Biochemist: The target is anthranilate synthase, or possibly one domain of it, with this sequence: MKVLVIDNYDSFVYNLVQYVGERGAEVEVRRNDVGIEGLKKVEADKIIISPGPGRPENAGVSEEVVKEFSCPILGVCLGHQVIGDVFGAKIGYARRLMHGKVSVIHHDSNGLLEGLENPFHATRYHSLVVCEDGFPACLQISARAEDGEIMGIRHRTLPIEGVQFHPESVLTGEGRKIIDNFLKI

The starting design is a 69-residue minibinder: SEEQARKVAEYIRRLSPHEDEYGRRRDALMDKLESGELSEKQYDARQSRIYVEFMAIEASLEAEIFANQ

Predicted complex (target, then binder):
Amino acid sequence: MKVLVIDNYDSFVYNLVQYVGERGAEVEVRRNDVGIEGLKKVEADKIIISPGPGRPENAGVSEEVVKEFSCPILGVCLGHQVIGDVFGAKIGYARRLMHGKVSVIHHDSNGLLEGLENPFHATRYHSLVVCEDGFPACLQISARAEDGEIMGIRHRTLPIEGVQFHPESVLTGEGRKIIDNFLKI
Amino acid sequence: SEEQARKVAEYIRRLSPHEDEYGRRRDALMDKLESGELSEKQYDARQSRIYVEFMAIEASLEAEIFANQ
Repeated sequence: MKVLVIDNYDSFVYNLVQYVGERGAEVEVRRNDVGIEGLKKVEADKIIISPGPGRPENAGVSEEVVKEFSCPILGVCLGHQVIGDVFGAKIGYARRLMHGKVSVIHHDSNGLLEGLENPFHATRYHSLVVCEDGFPACLQISARAEDGEIMGIRHRTLPIEGVQFHPESVLTGEGRKIIDNFLKI
Repeated sequence: SEEQARKVAEYIRRLSPHEDEYGRRRDALMDKLESGELSEKQYDARQSRIYVEFMAIEASLEAEIFANQ
């Protein structure tokens, strides 16, 4: 199994790569400044869109990847926002009360969240969120923080899911299960 | 494991002041955005910089405490 990781200049990308490789996957890493045709030549079975700084519409090739690939896609933090933006969700600013603290996450126990504790704890460092106002019908909300902020989304028909938190973080105890669930699709 | 739990606790302790500083800087930038002192473009650029700085600190602490495998 080959997993393509789109690196949005994330300091933690190698933690993600290492974990996926430990599960027996072949991992290819490409920065977001490559062209879509070069990415298609990788012939990946699954794609992960990494965390990173900035807004989803400025995440290089990341939005084009969501639009043009048919394999399973997991979006993490910025990648979650990329998925939201591609399918018509609004991207807004996170609440001030969240700055670097662990949050309690409630979820639907489906898809990538199957078998996880409900609720569980995750870190939140993001400045941007997927907004609920005008939320697109083709997506469903899969997880929320206790303050109601969207923390997970799932496409209703395509194998595309996103999480706002960092499943690769040692502080997100259930996060490895999310990655394991993704690799099983 | 008990050793893994100790390493996580050390990581949390050492990361905490950096989390607090990141939050304070983010809130200060948001204040300037809301007051009109910064445009959204200016806010986004500065927020991205402090995010990258913080995430680099977090990655360095994780590497130090958990050792390469």

How does it sit on the target?

Structural biologist: It lays two helices across a site made mostly of loops. From helix 1, Y11 and I12 touch the target's L171, E19 and Y22 hydrogen-bond to its Y125, M30 and L33 lie against its Y93, and D31 and E34 form salt bridges with its R96. From helix 2, D44 pairs with the target's R55, Y51 and V52 cover its P53, and M55, E58, A59 and E62 surround its F12. All the structures are computed, and every change in binding comes from a prediction model's assessment of the interface rather than from measurement.

Biochemist: What does M30E do, in the binder's first helix?

Structural biologist: It gives a poorer predicted binder. Methionine touches the target's Y93 and R96, and its backbone hydrogen-bonds to R96. Glutamate forms a salt bridge with R96 but loses the Y93 contact and the backbone bond. With the binder's D31 and E34 already paired to that arginine, another negative charge may crowd the patch. We keep methionine.

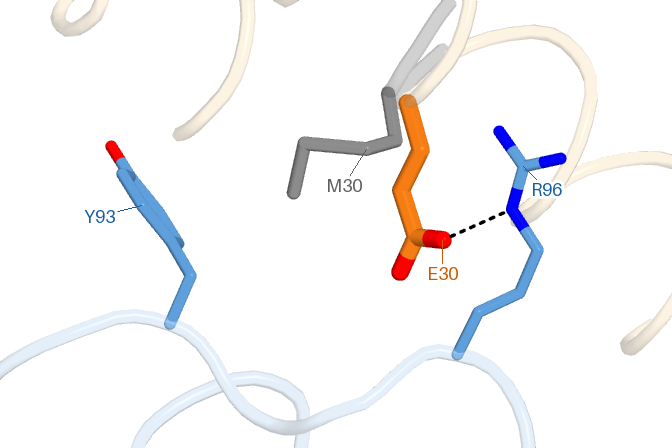
M30E beside the target's Y93 and R96, with the old side chain gray, the new one orange and target residues blue. The close-ups each come from a single predicted structure, whose polar contacts are dashed; only those that persist from model to model count as bonds in the text.

Biochemist: And Y11N, earlier in that helix?

Structural biologist: Predicted binding is about the same. Tyrosine rests on the target's V170 and L171, which the smaller, polar asparagine only grazes. Meanwhile the binder's E62 gains a hydrogen bond to the V170 backbone, which may compensate. The starting design stays in place.

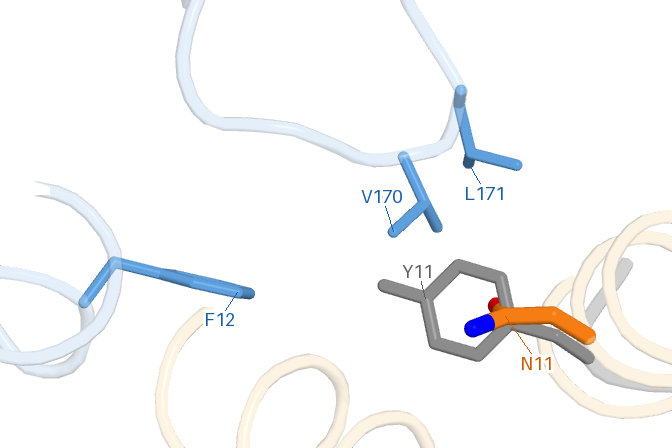
Y11N with the target's F12, V170 and L171.

Biochemist: How about A56T, in helix 2?

Structural biologist: The modelled interface is no better or worse. Alanine hardly reaches the target's S11, whereas threonine has a hydroxyl and hydrogen-bonds to it. A bond that water could equally supply often adds little, and the binder's E62 also slips off the target's F12. Alanine stays.

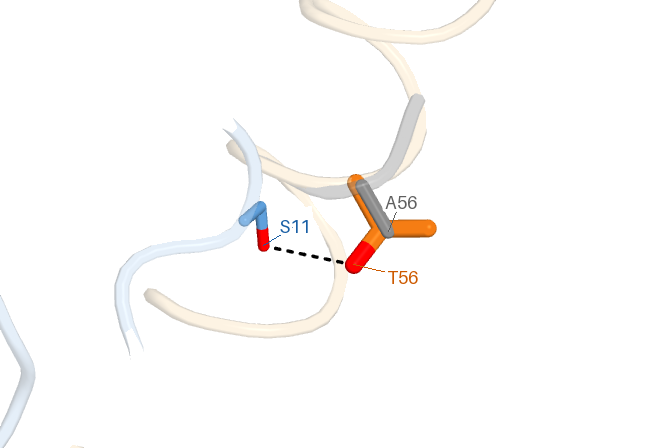
A56T next to the target's S11.

Biochemist: What happens with E62D, further along helix 2?

Structural biologist: The modelled interface improves. Glutamate touches the target's F12 and hydrogen-bonds to its N15. Aspartate, one methylene shorter, keeps only the F12 contact, and the binder's E58 loses touch with the target's Y125. Those losses don't explain a gain, though a shorter side chain may be easier to accommodate here. This becomes the best design so far, and we carry D62 forward.

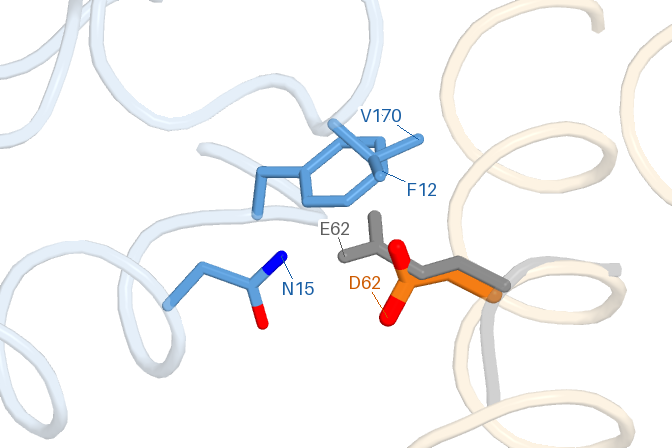
E62D among the target's F12, N15 and V170.

Biochemist: What about R24N, in helix 1?

Structural biologist: It makes no real difference to predicted binding. Arginine has no consistent partner on the target, and asparagine merely brushes the target's H99. The position seems peripheral enough that losing its charge matters little, and we leave it as arginine.

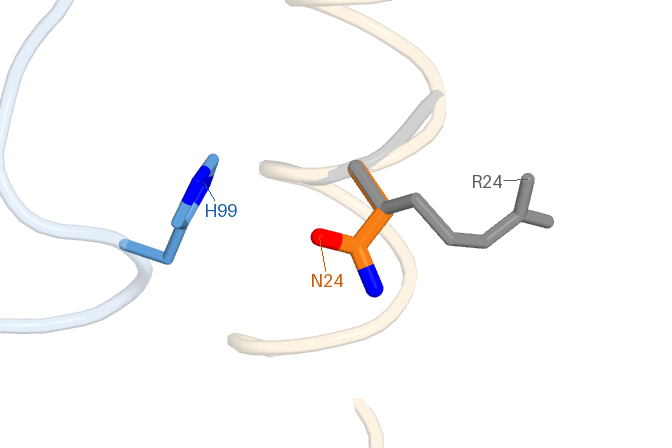
R24N near the target's H99.

Biochemist: And L33A, toward the end of helix 1?

Structural biologist: That replacement is predicted to destabilize the complex severely. Leucine lies against the ring of the target's Y93, and alanine is too short to reach it. The binder settles into a different position, and on helix 2, E40 loses its contact with Y93 and D44 its hydrogen bond to it. I infer that leucine's hydrophobic bulk seats both helices around this tyrosine. We retain it.

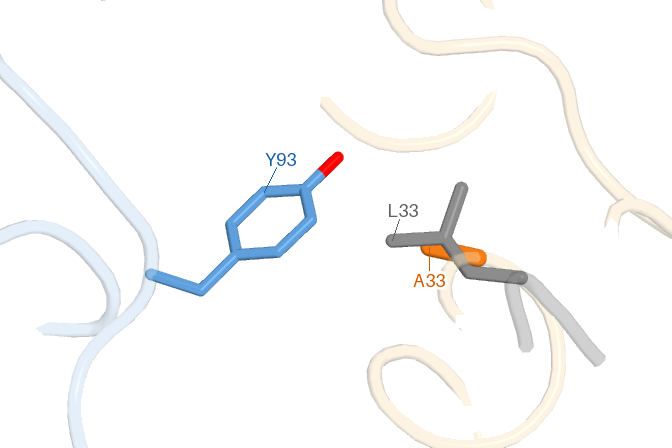
L33A beside the target's Y93.

Biochemist: How does E58M fare, in helix 2?

Structural biologist: It is predicted to boost binding. In the best design so far, glutamate touches only the target's F12. Methionine spans both F12 and Y125, and the binder's Y51 now reaches Y125 too. A flexible, nonpolar side chain probably suits the space between these aromatic rings better than a carboxylate, which is costly to strip of water. The design with both D62 and M58 is now the best so far.

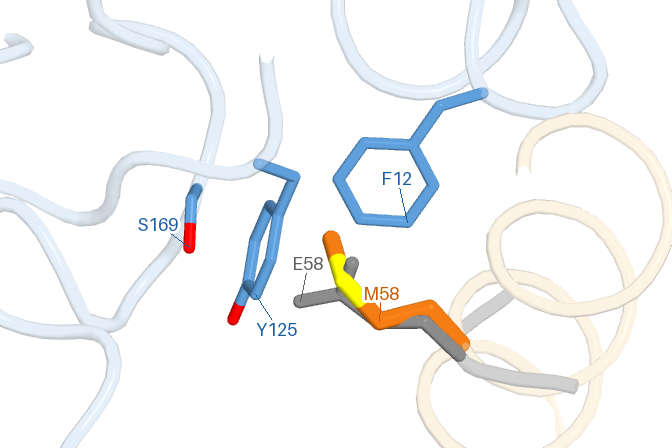
E58M with the target's F12, Y125 and S169.

Biochemist: What does S60A do, two residues along?

Structural biologist: Predicted binding holds level. Neither serine nor alanine makes a lasting contact with the target. Alanine generally favors a helix, but any such benefit doesn't show at this interface, so serine remains.

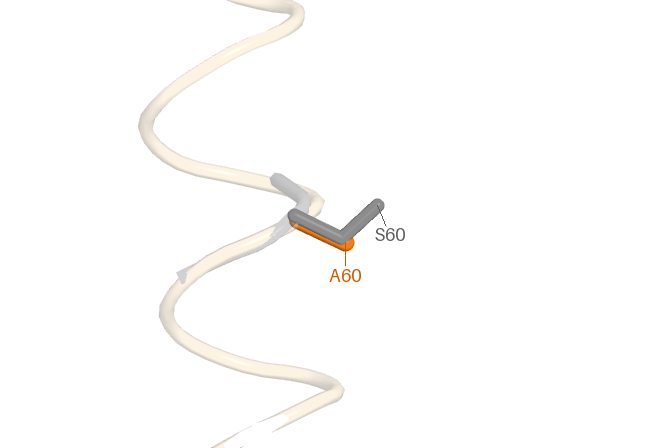
S60A, with no target residue close enough to be drawn.

Biochemist: And Y43H, early in helix 2?

Structural biologist: The result is an equally good predicted binder. Histidine lies against the target's Y93, as tyrosine does, which suggests that a smaller ring can do the same job. Elsewhere the binder's E19 loses contact with the target's K101, at no evident cost. We stay with tyrosine.

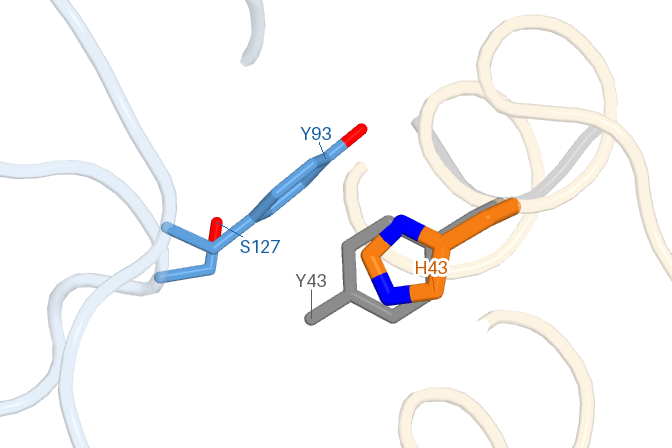
Y43H with the target's Y93 and S127.

Biochemist: What about Q4R, near the binder's N-terminus?

Structural biologist: The modelled interface is essentially unchanged in quality. Glutamine makes no regular contact, while arginine brings a positive charge near the target's R176. The binder's D20 loses its salt bridge to the target's K101, and its Y51 leaves the target's Y125, while its D27 gains a backbone hydrogen bond to the target's R96. The like charges appear tolerable here, but the replacement isn't kept.

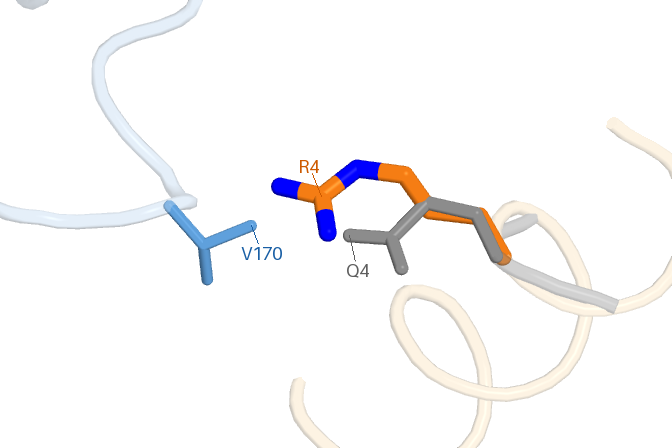
Q4R with the target's V170.

Biochemist: Back at binder position 30, how does M30Y do?

Structural biologist: It is predicted neither to boost nor to diminish binding. Tyrosine keeps methionine's contact with the target's R96 but gives up the one with Y93. Glutamate also loses Y93, so that loss alone is unlikely to explain its poorer showing. Charge is the more plausible cause, although the two replacements are made in slightly different designs. Methionine stays.

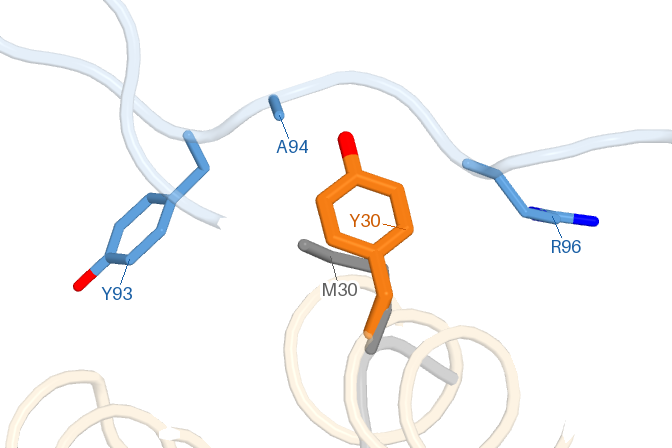
M30Y beside the target's Y93, A94 and R96.

Biochemist: What happens with E19T, midway along helix 1?

Structural biologist: The complex is predicted to be about as stable as before. Glutamate touches the target's K101 and Y125 and hydrogen-bonds to the latter. The shorter threonine gives these up and only skims H99 and G100. New hydrogen bonds from the binder's R26 to the target's R95 backbone, and from the binder's D27 backbone to the target's R96, may offset this. We keep glutamate.

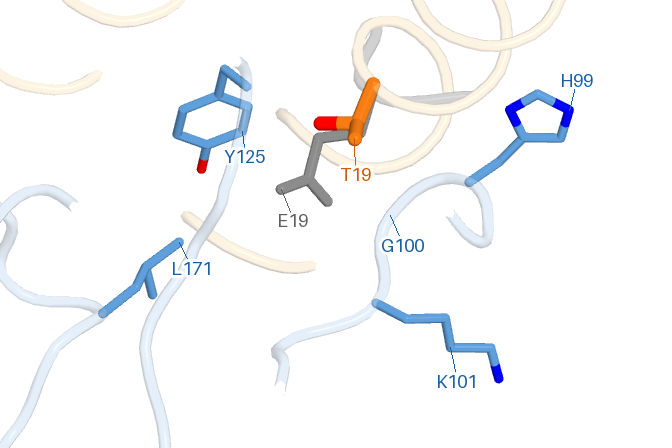
E19T with the target's H99, G100, K101, Y125 and L171.

Biochemist: And E19Y, at the same position?

Structural biologist: Predicted binding again stays about level. Tyrosine reaches the target's L97, K101, T123 and Y125, and trades the hydrogen bond to Y125 for bonds to the backbone of K101 and R124. The binder's Y22, however, shifts from lying against the target's Y125 to touching its L97. Since small, large and charged residues fare alike, position 19 seems permissive, and a broader footprint need not be a better one. Glutamate remains.

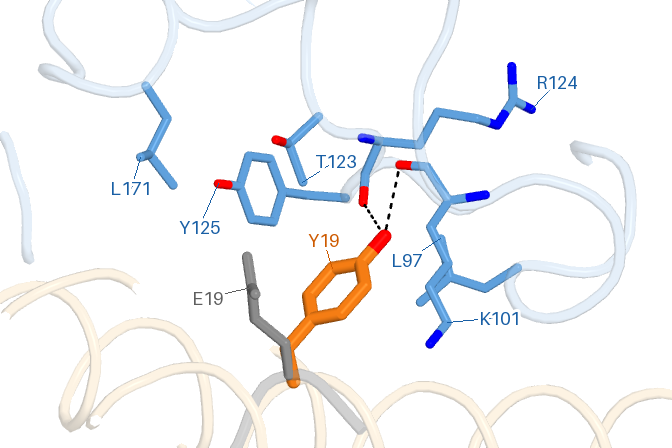
E19Y among the target's L97, K101, T123, R124, Y125 and L171.

Biochemist: How about E40H, at the start of helix 2?

Structural biologist: The modelled interface neither improves nor deteriorates. Both side chains touch the target's Y93, and histidine adds a hydrogen bond to it. That tyrosine already has a polar partner in the binder's D44, so another may be worth little. The replacement is not carried forward.

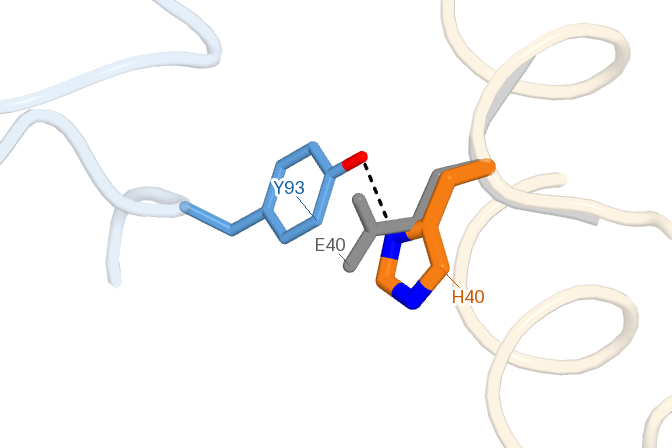
E40H beside the target's Y93.

Biochemist: What does I12V do, in helix 1?

Structural biologist: It yields a comparable predicted binder. Isoleucine rests on the target's L171, while valine, a carbon smaller, only just reaches it. As with Y11N, loosening the contact with this hydrophobic patch seems to cost little. Isoleucine stays.

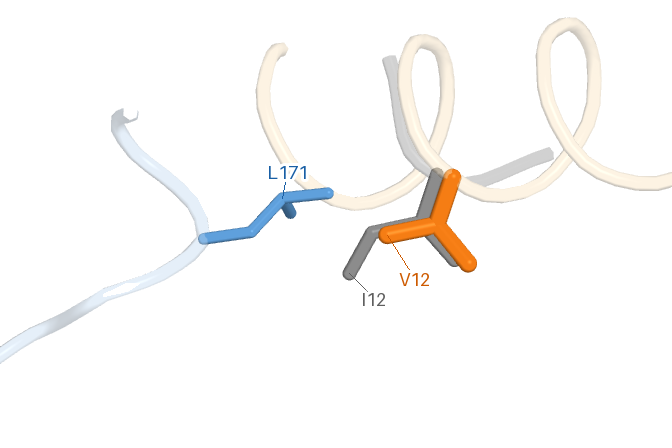
I12V next to the target's L171.

Biochemist: Which design is best overall?

Structural biologist: The one with E58M+E62D. It is a far better predicted binder than the starting design, and its interface is modelled with confidence. Its sequence is: SEEQARKVAEYIRRLSPHEDEYGRRRDALMDKLESGELSEKQYDARQSRIYVEFMAIMASLDAEIFANQ

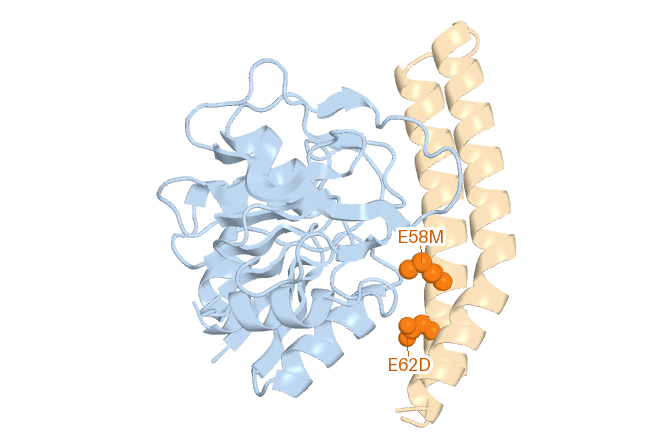
The whole final complex, with the target pale blue, the binder pale orange and the side chains changed by E58M+E62D as orange spheres.

Biochemist: So what does this target want from a binder?

Structural biologist: The predictions favor nonpolar contact with its aromatic residues. That means a substantial hydrophobic side chain such as leucine at binder position 33, against the target's Y93, and methionine rather than glutamate at 58, between the target's F12 and Y125. At 62, also beside F12, they prefer the shorter aspartate to glutamate. At 30, an uncharged methionine or tyrosine serves against the target's R96.

The best design also retains salt bridges from D31 and E34 to the target's R96 and from D44 to its R55, along with Y51 and V52 over its P53 and Y22 and F54 against its Y125. None of these binder residues is replaced, so their individual worth is unknown. Binder positions 4, 11, 12, 19, 24, 40, 43, 56 and 60 tolerate the single replacements tried, without predicted gain.

What the predictions disfavor is trimming position 33 to alanine or placing an acid at 30. They also give no reason to add a hydrogen bond or salt bridge for its own sake.